Side-chain replacements in a minibinder against a DjlA N-terminal domain protein

We start with a 63-residue minibinder that lays its second and third helices against a helical face of our target, a co-chaperone DjlA N-terminal domain-containing protein from Bacteroidota.

Here is the target: MAEFNYKQIIYAGMVAIAGVDGEVDKTERKWVDKVFDHDFNMSRKERKEVLKIFENDKDTFTDKVTTELSQFPAFDQREAFKRICQFMLYRNDEYNKSGKSRPKGIDPEKDQLNRYRERADQMRTKLKF

And here is the starting design: MEPSDKTLDEFEDLLKRKKFKIALLRLLDVIDIYMDSGTEEQQERFKKLFDEAWSSYFENINQ

Modelled complex:
């Protein structure tokens, strides 16, 4: 049974990337909304549904997102993956430019990017891409 | 836009010049064009360039 519509799947993929440490902070939410709202006109209710599921099931969230995406046509899978990866690459640039404190110890940029890569590789493998 | 070998040559040049992020972003922009309309040879070449850009981007940032 699918829990997400197509817009929600793309948003959920971004949430999976952004929420790697178990939280989606205000800056990450702002970037997701900026990239996504302009292109997709997604309702606040639809976003809250995604966030609620993330909060309830963080450990399997990425697998759930990719499983549901894999049920869409190949073009839609590639488009969704494209948007999720653009978010990942864009967010990484803005994090580096922002001068934010390092909340995660010695090398938080490296650790964060490794977790992003792991999530993105998981999605890519399941989508046969 | 139509899938062309010239555009694939440009991606290859970007990778040789170590412009991994730019290459990855541009490959992402045209992925559907190649995968939907490219010849079998163009699709295979596109996938190889994408794999290289993906791995190189993360390996170089992870340094």
């Amino acid at each position: 049974m699918a829990e997400f519509n197509y817009k929600q799947i793309i948003y959920a993929g971004m949430v999976a990337i952004a929420g790697v440490d178990g939280e989606v902070d205000k800056t990450e939410r702002k970037w997701v909304d900026k990239v996504f709202d302009h292109d997709f006109n997604m309702s606040r209710k639809e976003r809250k549904e995604v966030l609620k599921i993330f909060e309830n099931d963080k450990d399997t969230f990425t697998d759930k997102v990719t499983t549901e995406l894999s049920q869409f046509p190949a073009f839609d899978q590639r488009e969704a993956f494209k948007r999720i990866c653009q978010f990942m690459l864009y967010r990484n640039d803005e994090y580096n430019k922002s001068g934010k404190s390092r909340p995660k110890g010695i090398d938080p940029e490296k650790d964060q990017l490794n977790r992003y890569r792991e999530r993105a590789d998981q999605m890519r493998t399941k989508l046969k891409f | 836009m139509e899938p062309s070998d010239k555009t694939l040559d440009e991606f290859e040049d970007l990778l040789k010049r170590k412009k991994f992020k730019i290459a990855l972003l541009r490959l992402l922009d045209v992925i559907d064009i190649y995968m939907d309309s490219g010849t079998e040879e163009q699709q295979e070449r596109f996938k190889k360039l994408f794999d290289e850009a993906w791995s190189s981007y993360f390996e170089n940032i992870n340094q």

Every structure and outcome here is computed from a predicted interface rather than measured.

On the binder's second helix, Leu24, Leu25 and Leu28 cover the target around Cys85 and Leu89, while Asp32 and Asp36 pair with target Arg78. On the third helix, Phe50, Trp54, Tyr57 and Phe58 present a row of aromatic rings. Each candidate is made from the best design so far, which I call the baseline, and is compared with it.

Candidate 1. With histidine in place of Phe50, the design is predicted to be a weaker binder than the baseline. The phenylalanine, on the third helix, rests against target Arg124 and Phe129. The variant cannot be placed reliably, so I can only infer that a smaller, more polar ring suits this patch less well. We keep phenylalanine.

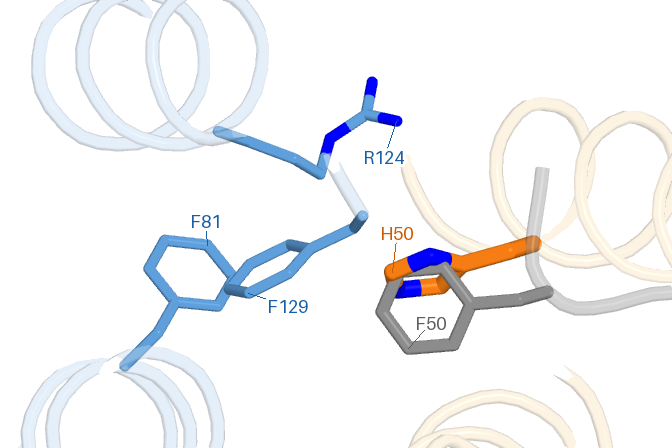
Histidine (orange) in place of binder Phe50 (gray), with target Phe81, Arg124 and Phe129 in blue. Dashes in these pictures mark polar contacts in a single prediction; the text follows the consensus of the predictions, so the two can differ.

Candidate 2. Next we assess valine in place of Ile31, and its modelled binding is on par with the baseline. Both branched side chains reach from the second helix to target Arg78 and Phe129, so isoleucine's extra carbon seems to add little. The baseline stays.

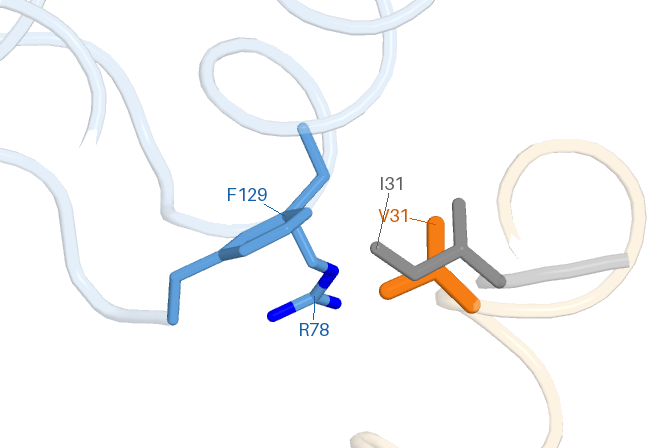
Valine in place of binder Ile31, beside target Arg78 and Phe129.

Candidate 3. Putting alanine in place of Ser55 should make no difference to predicted binding. This third-helix serine only grazes target Arg117, and alanine makes no lasting contact, so there is apparently little to lose. Serine remains.

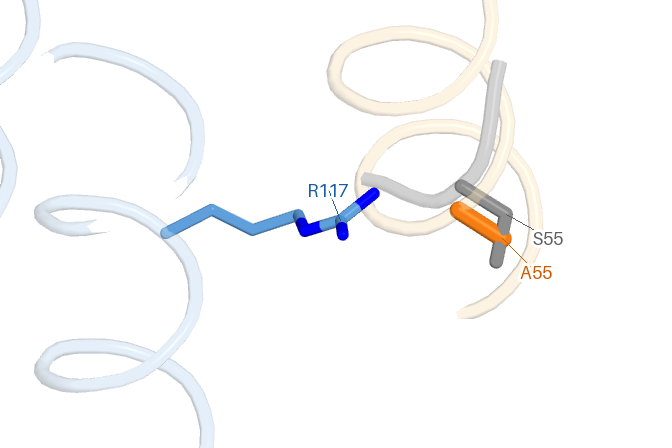
Alanine in place of binder Ser55, near target Arg117.

Candidate 4. Our model suggests that lysine in place of Trp54 hinders recognition of the target. The tryptophan lies against target Phe81, Cys85 and Ala120 and hydrogen-bonds to Asp121. The lysine variant has no dependable placement. Lysine could in principle pair with that aspartate, but a thin, charged chain probably cannot cover the same nonpolar surface. We keep tryptophan.

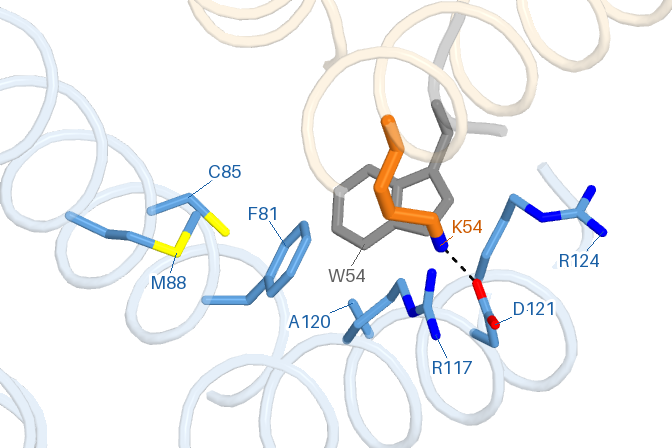
Lysine in place of binder Trp54, among target residues including Phe81, Cys85, Ala120 and Asp121.

Candidate 5. Arginine in place of Glu59 is compared with the baseline, and its computed binding is equivalent. The third-helix glutamate just brushes target Arg117, and arginine finds no steady partner, which may be why reversing the charge matters so little. Binder Trp54 adds some contact with target Asp121, but the baseline stands.

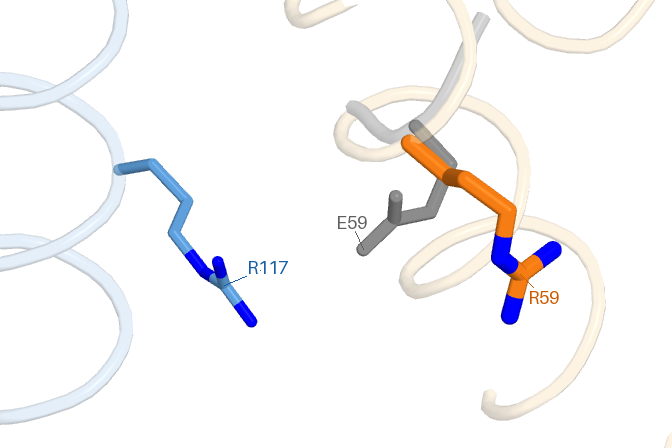
Arginine in place of binder Glu59, near target Arg117.

Candidate 6. If I sum up the prediction for isoleucine in place of Asp51 in a word, it is worse. The aspartate forms a salt bridge from the third helix to target Arg124. The variant's position is uncertain, but a hydrocarbon offers arginine neither a charge nor a hydrogen bond, and that is a plausible reason. Aspartate stays.

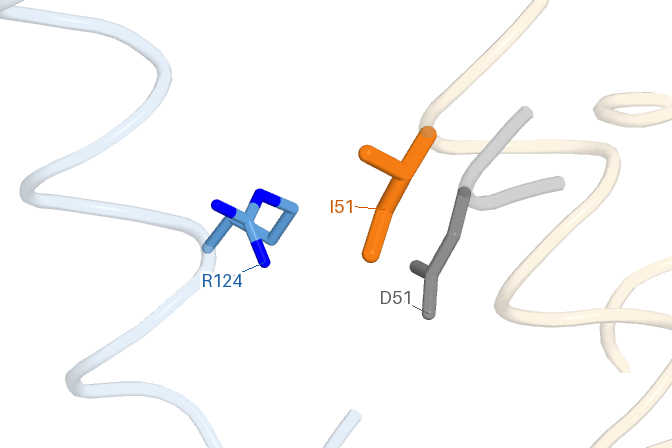
Isoleucine in place of binder Asp51, facing target Arg124.

Candidate 7. With tyrosine in place of Leu24 and glutamate in place of Asp32, both on the second helix, we expect a weaker binder. In the baseline, the leucine touches target Leu89, and the aspartate meets target Phe75 and Arg78, close to the like charge of Glu79. Both new side chains are larger, but without a trustworthy structure or separate tests I cannot assign the loss to either. Neither is kept.

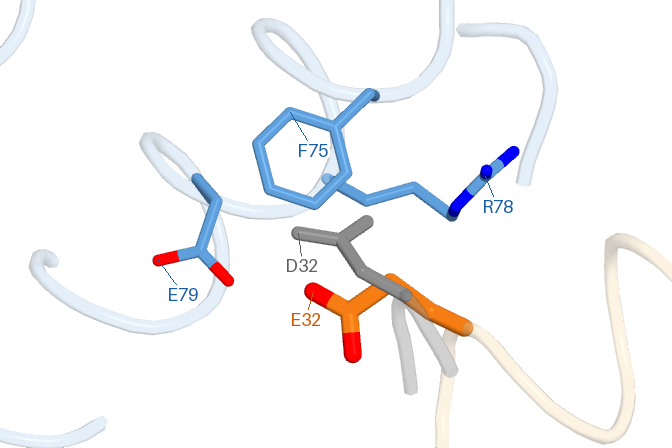
Glutamate in place of binder Asp32, with target Phe75, Arg78 and Glu79.

Candidate 8. Here we assess histidine in place of Glu59, and predicted binding matches the baseline. Like arginine, histidine gives up the glancing contact with target Arg117, and binder Trp54 again settles against target Asp121. This side chain appears to contribute little in this setting, and we leave it as glutamate.

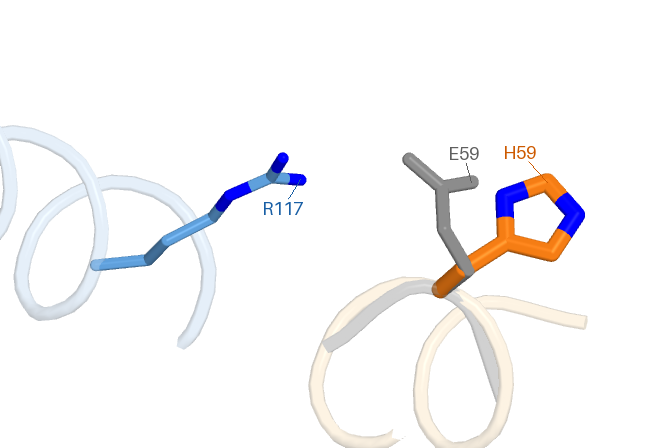
Histidine in place of binder Glu59, near target Arg117.

Candidate 9. Asparagine in place of both Lys21 and Asp51 should leave modelled binding about the same. Their salt bridges to target Asp93 and Arg124 disappear, and binder Phe50 loses touch with Arg124. The new Asn21 only skims target Leu89, but Asn51 hydrogen-bonds to Arg124. Set beside the isoleucine result, this suggests that a polar partner may be enough for that arginine. The baseline is unchanged.

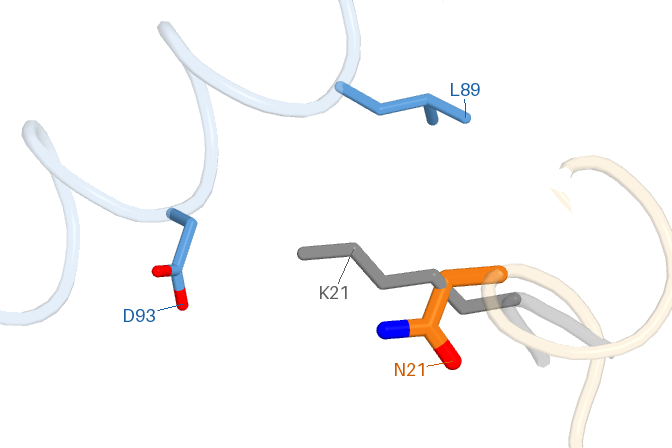
Asparagine in place of binder Lys21, with target Leu89 and Asp93.

Candidate 10. Our model suggests that serine in place of Asn62 does not affect recognition. In the binder's closing loop, asparagine leans on target Lys110 and hydrogen-bonds to Asn114, whereas the shorter serine hardly reaches Lys110. Perhaps contacts so near a mobile chain end count for little. We keep asparagine.

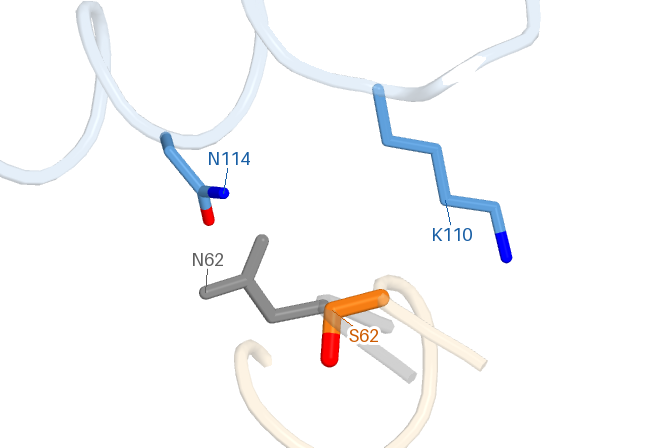
Serine in place of binder Asn62, with target Lys110 and Asn114.

Candidate 11. Glutamate in place of Asp32, asparagine in place of Asp36 and tyrosine in place of Asp51 are judged together, and predicted binding is worse. The first two aspartates form salt bridges to target Arg78, and the third to Arg124. Disturbing them all may be too much, but no reliable arrangement emerges and I cannot separate their effects. We drop all three replacements.

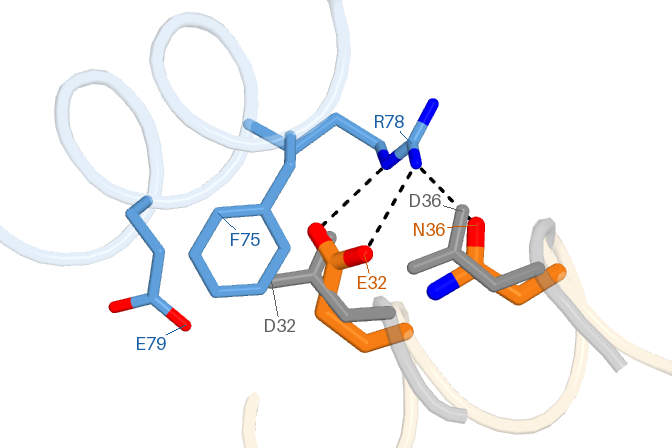
Glutamate in place of binder Asp32 and asparagine in place of Asp36, with target Phe75, Arg78 and Glu79.

Candidate 12. For asparagine in place of Asp32, the prediction in brief is far better. Aspartate pairs with target Arg78 but also holds a negative charge near Glu79. Asparagine, similar in size but neutral, hydrogen-bonds to both, and to the backbone of target Phe75, which it still rests against. I infer that turning repulsion into hydrogen bonding outweighs losing the salt bridge, even though binder Asp36 also loses its bridge to Arg78. This becomes the baseline.

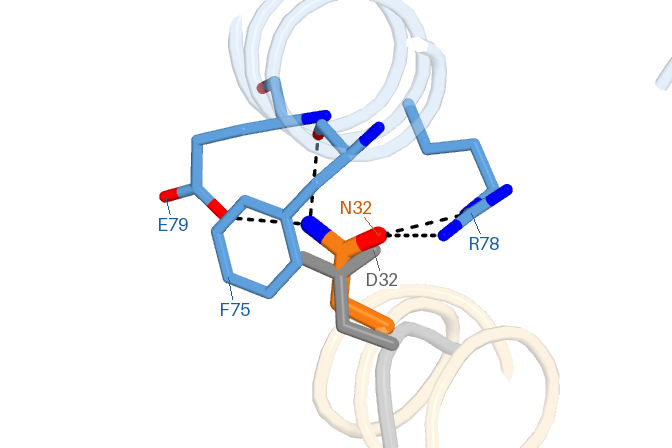
Asparagine in place of binder Asp32, with target Phe75, Arg78 and Glu79.

Candidate 13. With tryptophan in place of Lys47 and aspartate in place of Ser55, we have a stronger predicted binder. Both sit on the third helix. Where lysine has no steady partner, tryptophan lies against target Phe129, which binder Ile31 no longer touches. The aspartate turns a passing contact with target Arg117 into a salt bridge. Either or both could explain the gain, and both enter the baseline.

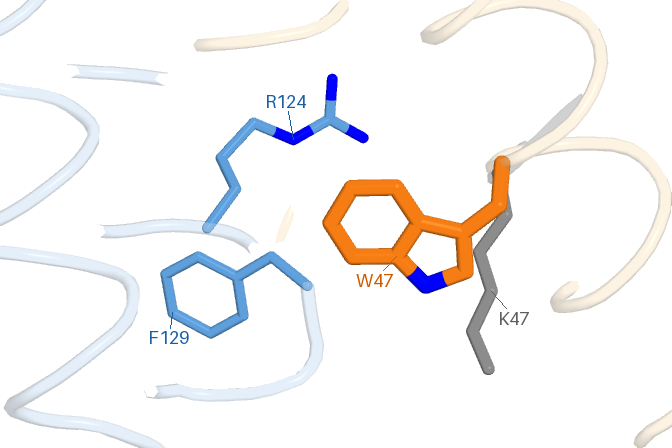
Tryptophan in place of binder Lys47, with target Arg124 and Phe129.

Candidate 14. Take phenylalanine in place of Trp54, alanine in place of Ser56 and phenylalanine in place of Tyr57, and our model suggests that recognition suffers greatly. Binder Phe54 keeps target Phe81 and Arg124 but loses Cys85, Met88, Ala120 and the hydrogen bond to Asp121. Position 56 stays off the interface, and ring 57 still meets target Leu89. Elsewhere, binder Asp55 gains a salt bridge to target Arg124, and binder Asp29 loses its hydrogen bond to target Gln86. I suspect the smaller ring at 54, though it is not tested alone. Nothing is carried forward.

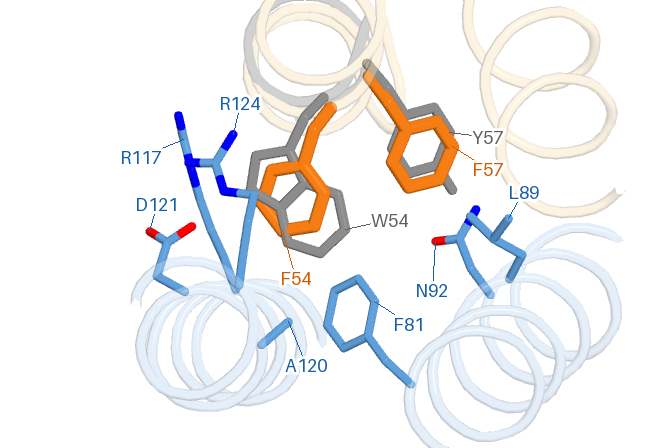
Phenylalanine in place of binder Trp54 and Tyr57, with target residues including Phe81, Leu89, Asp121 and Arg124.

Candidate 15. Alanine in place of Phe58 and arginine in place of Gln63 are compared with the baseline, and computed binding is equivalent. The ring's contacts with target Met88 and Arg117 give way to alanine touching Leu113, while the binder's last residue stays unengaged. Binder Trp54 loses target Phe81 and its hydrogen bond to Asp121, and binder Phe50 loses target Arg124. Meanwhile, binder Ile31 and Trp47 pick up Phe81, and Trp47 also reaches Arg124, which may compensate. The baseline stays.

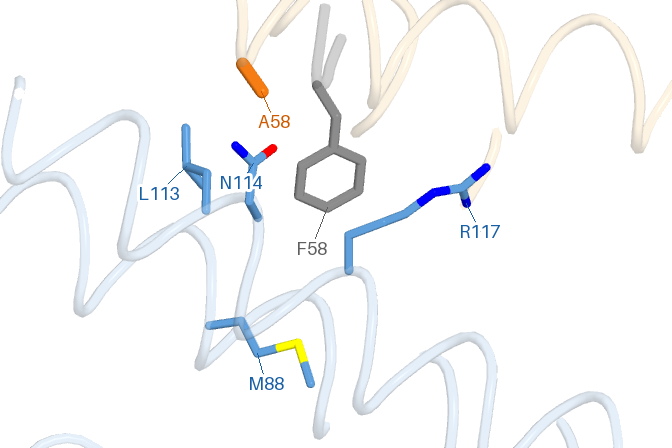
Alanine in place of binder Phe58, with target Met88, Leu113, Asn114 and Arg117.

Candidate 16. My word for the predicted effect of phenylalanine in place of Tyr57, on its own, is neutral. The ring keeps target Leu89 and also touches Asn92, while binder Asp29 trades its hydrogen bond to target Gln86 for a salt bridge to Lys82. So this replacement alone does not account for candidate 14, which adds to my suspicion of position 54. Tyrosine remains.

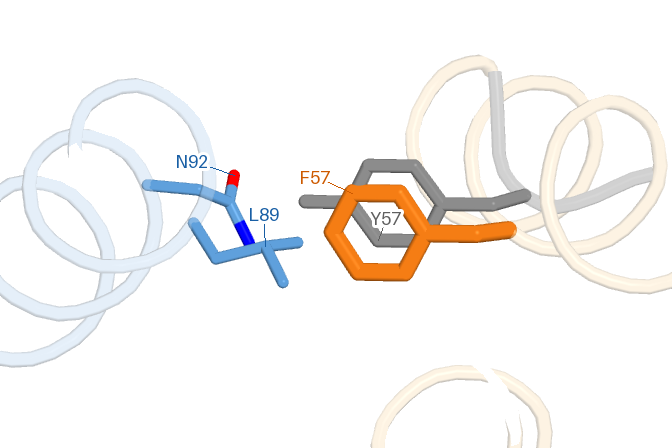
Phenylalanine in place of binder Tyr57, with target Leu89 and Asn92.

Candidate 17. Leucine in place of Ile31, valine in place of Ile33 and glycine in place of Ile61 are together expected to make binding tighter. On the second helix, position 31 still touches target Arg78, and 33 still has no steady partner. In the loop, glycine gives up firm contact with target Leu113, only brushing it and Glu109. Binder Phe58 gains target Tyr116, and binder Glu59 gains a backbone hydrogen bond with target Lys110. Glycine may let the chain end settle, but the contacts do not single out a cause. All three join the baseline.

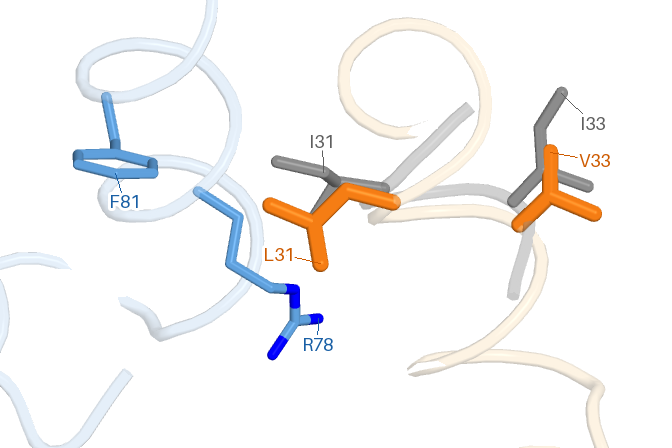
Leucine in place of binder Ile31 and valine in place of Ile33, with target Arg78 and Phe81.

Candidate 18. With glutamate in place of Asp36, glutamine in place of Ser37 and phenylalanine in place of Tyr57, our model suggests that recognition is unaffected. In this baseline, Asp36 touches target Phe75 and again pairs with Arg78, and glutamate does the same. Neither residue at 37 engages the target. Ring 57 keeps target Leu89 and Leu113 but loses a hydrogen bond to Asn92, apparently at little cost. We keep the baseline.

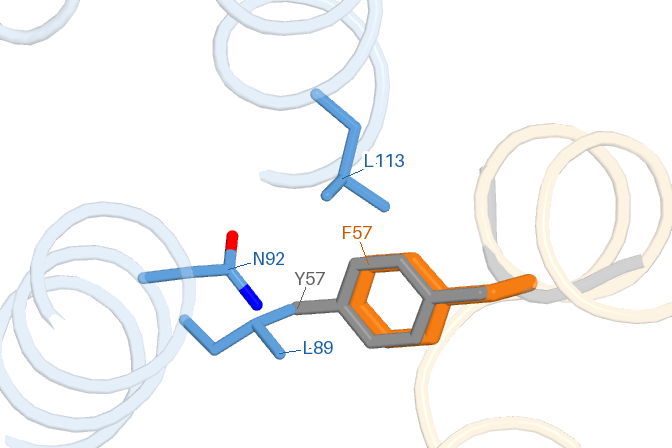
Phenylalanine in place of binder Tyr57, with target Leu89, Asn92 and Leu113.

The best design overall is candidate 17, which carries Leu31, Asn32, Val33, Trp47, Asp55 and Gly61. It is predicted to bind far better than the starting design, and its interface is modelled with confidence.

Here is its sequence: MEPSDKTLDEFEDLLKRKKFKIALLRLLDVLNVYMDSGTEEQQERFWKLFDEAWDSYFENGNQ

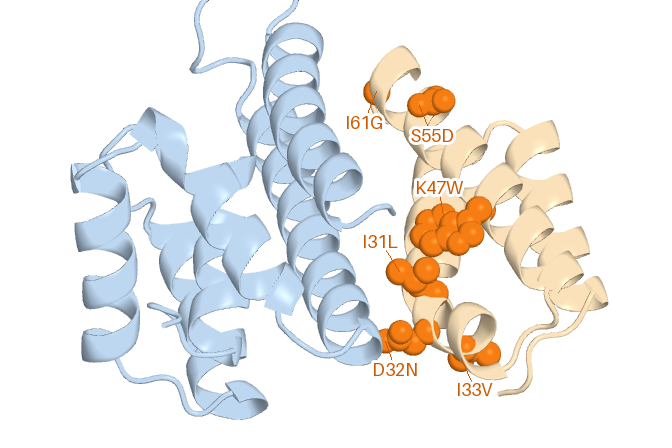
The whole final complex, with the target pale blue, the binder pale orange and the side chains that differ from the start as orange spheres.

So what does this target want from a binder? The predictions favor a nonpolar core, with binder leucines 24, 25 and 28 and aromatic rings at 50, 54 and 57 covering the target around Phe81, Cys85 and Leu89. Tryptophan seems to suit 54 because it combines breadth with a hydrogen bond to target Asp121. Either tyrosine or phenylalanine serves at 57.

Around that core, the clearest preference is for a neutral amide at binder position 32, where target Arg78 and Glu79 sit side by side. The predictions also favor an acid or amide at 51, facing target Arg124. Tryptophan at 47 and aspartate at 55, reaching target Phe129 and Arg117, are favored as a pair, and binder Leu31, Val33 and Gly61 as a group. Binder positions 59 and 62 look tolerant.

The things to avoid, by these predictions, are histidine at 50, a nonpolar side chain at 51, giving up the tryptophan at 54, and a negative charge at 32, next to the target's Glu79.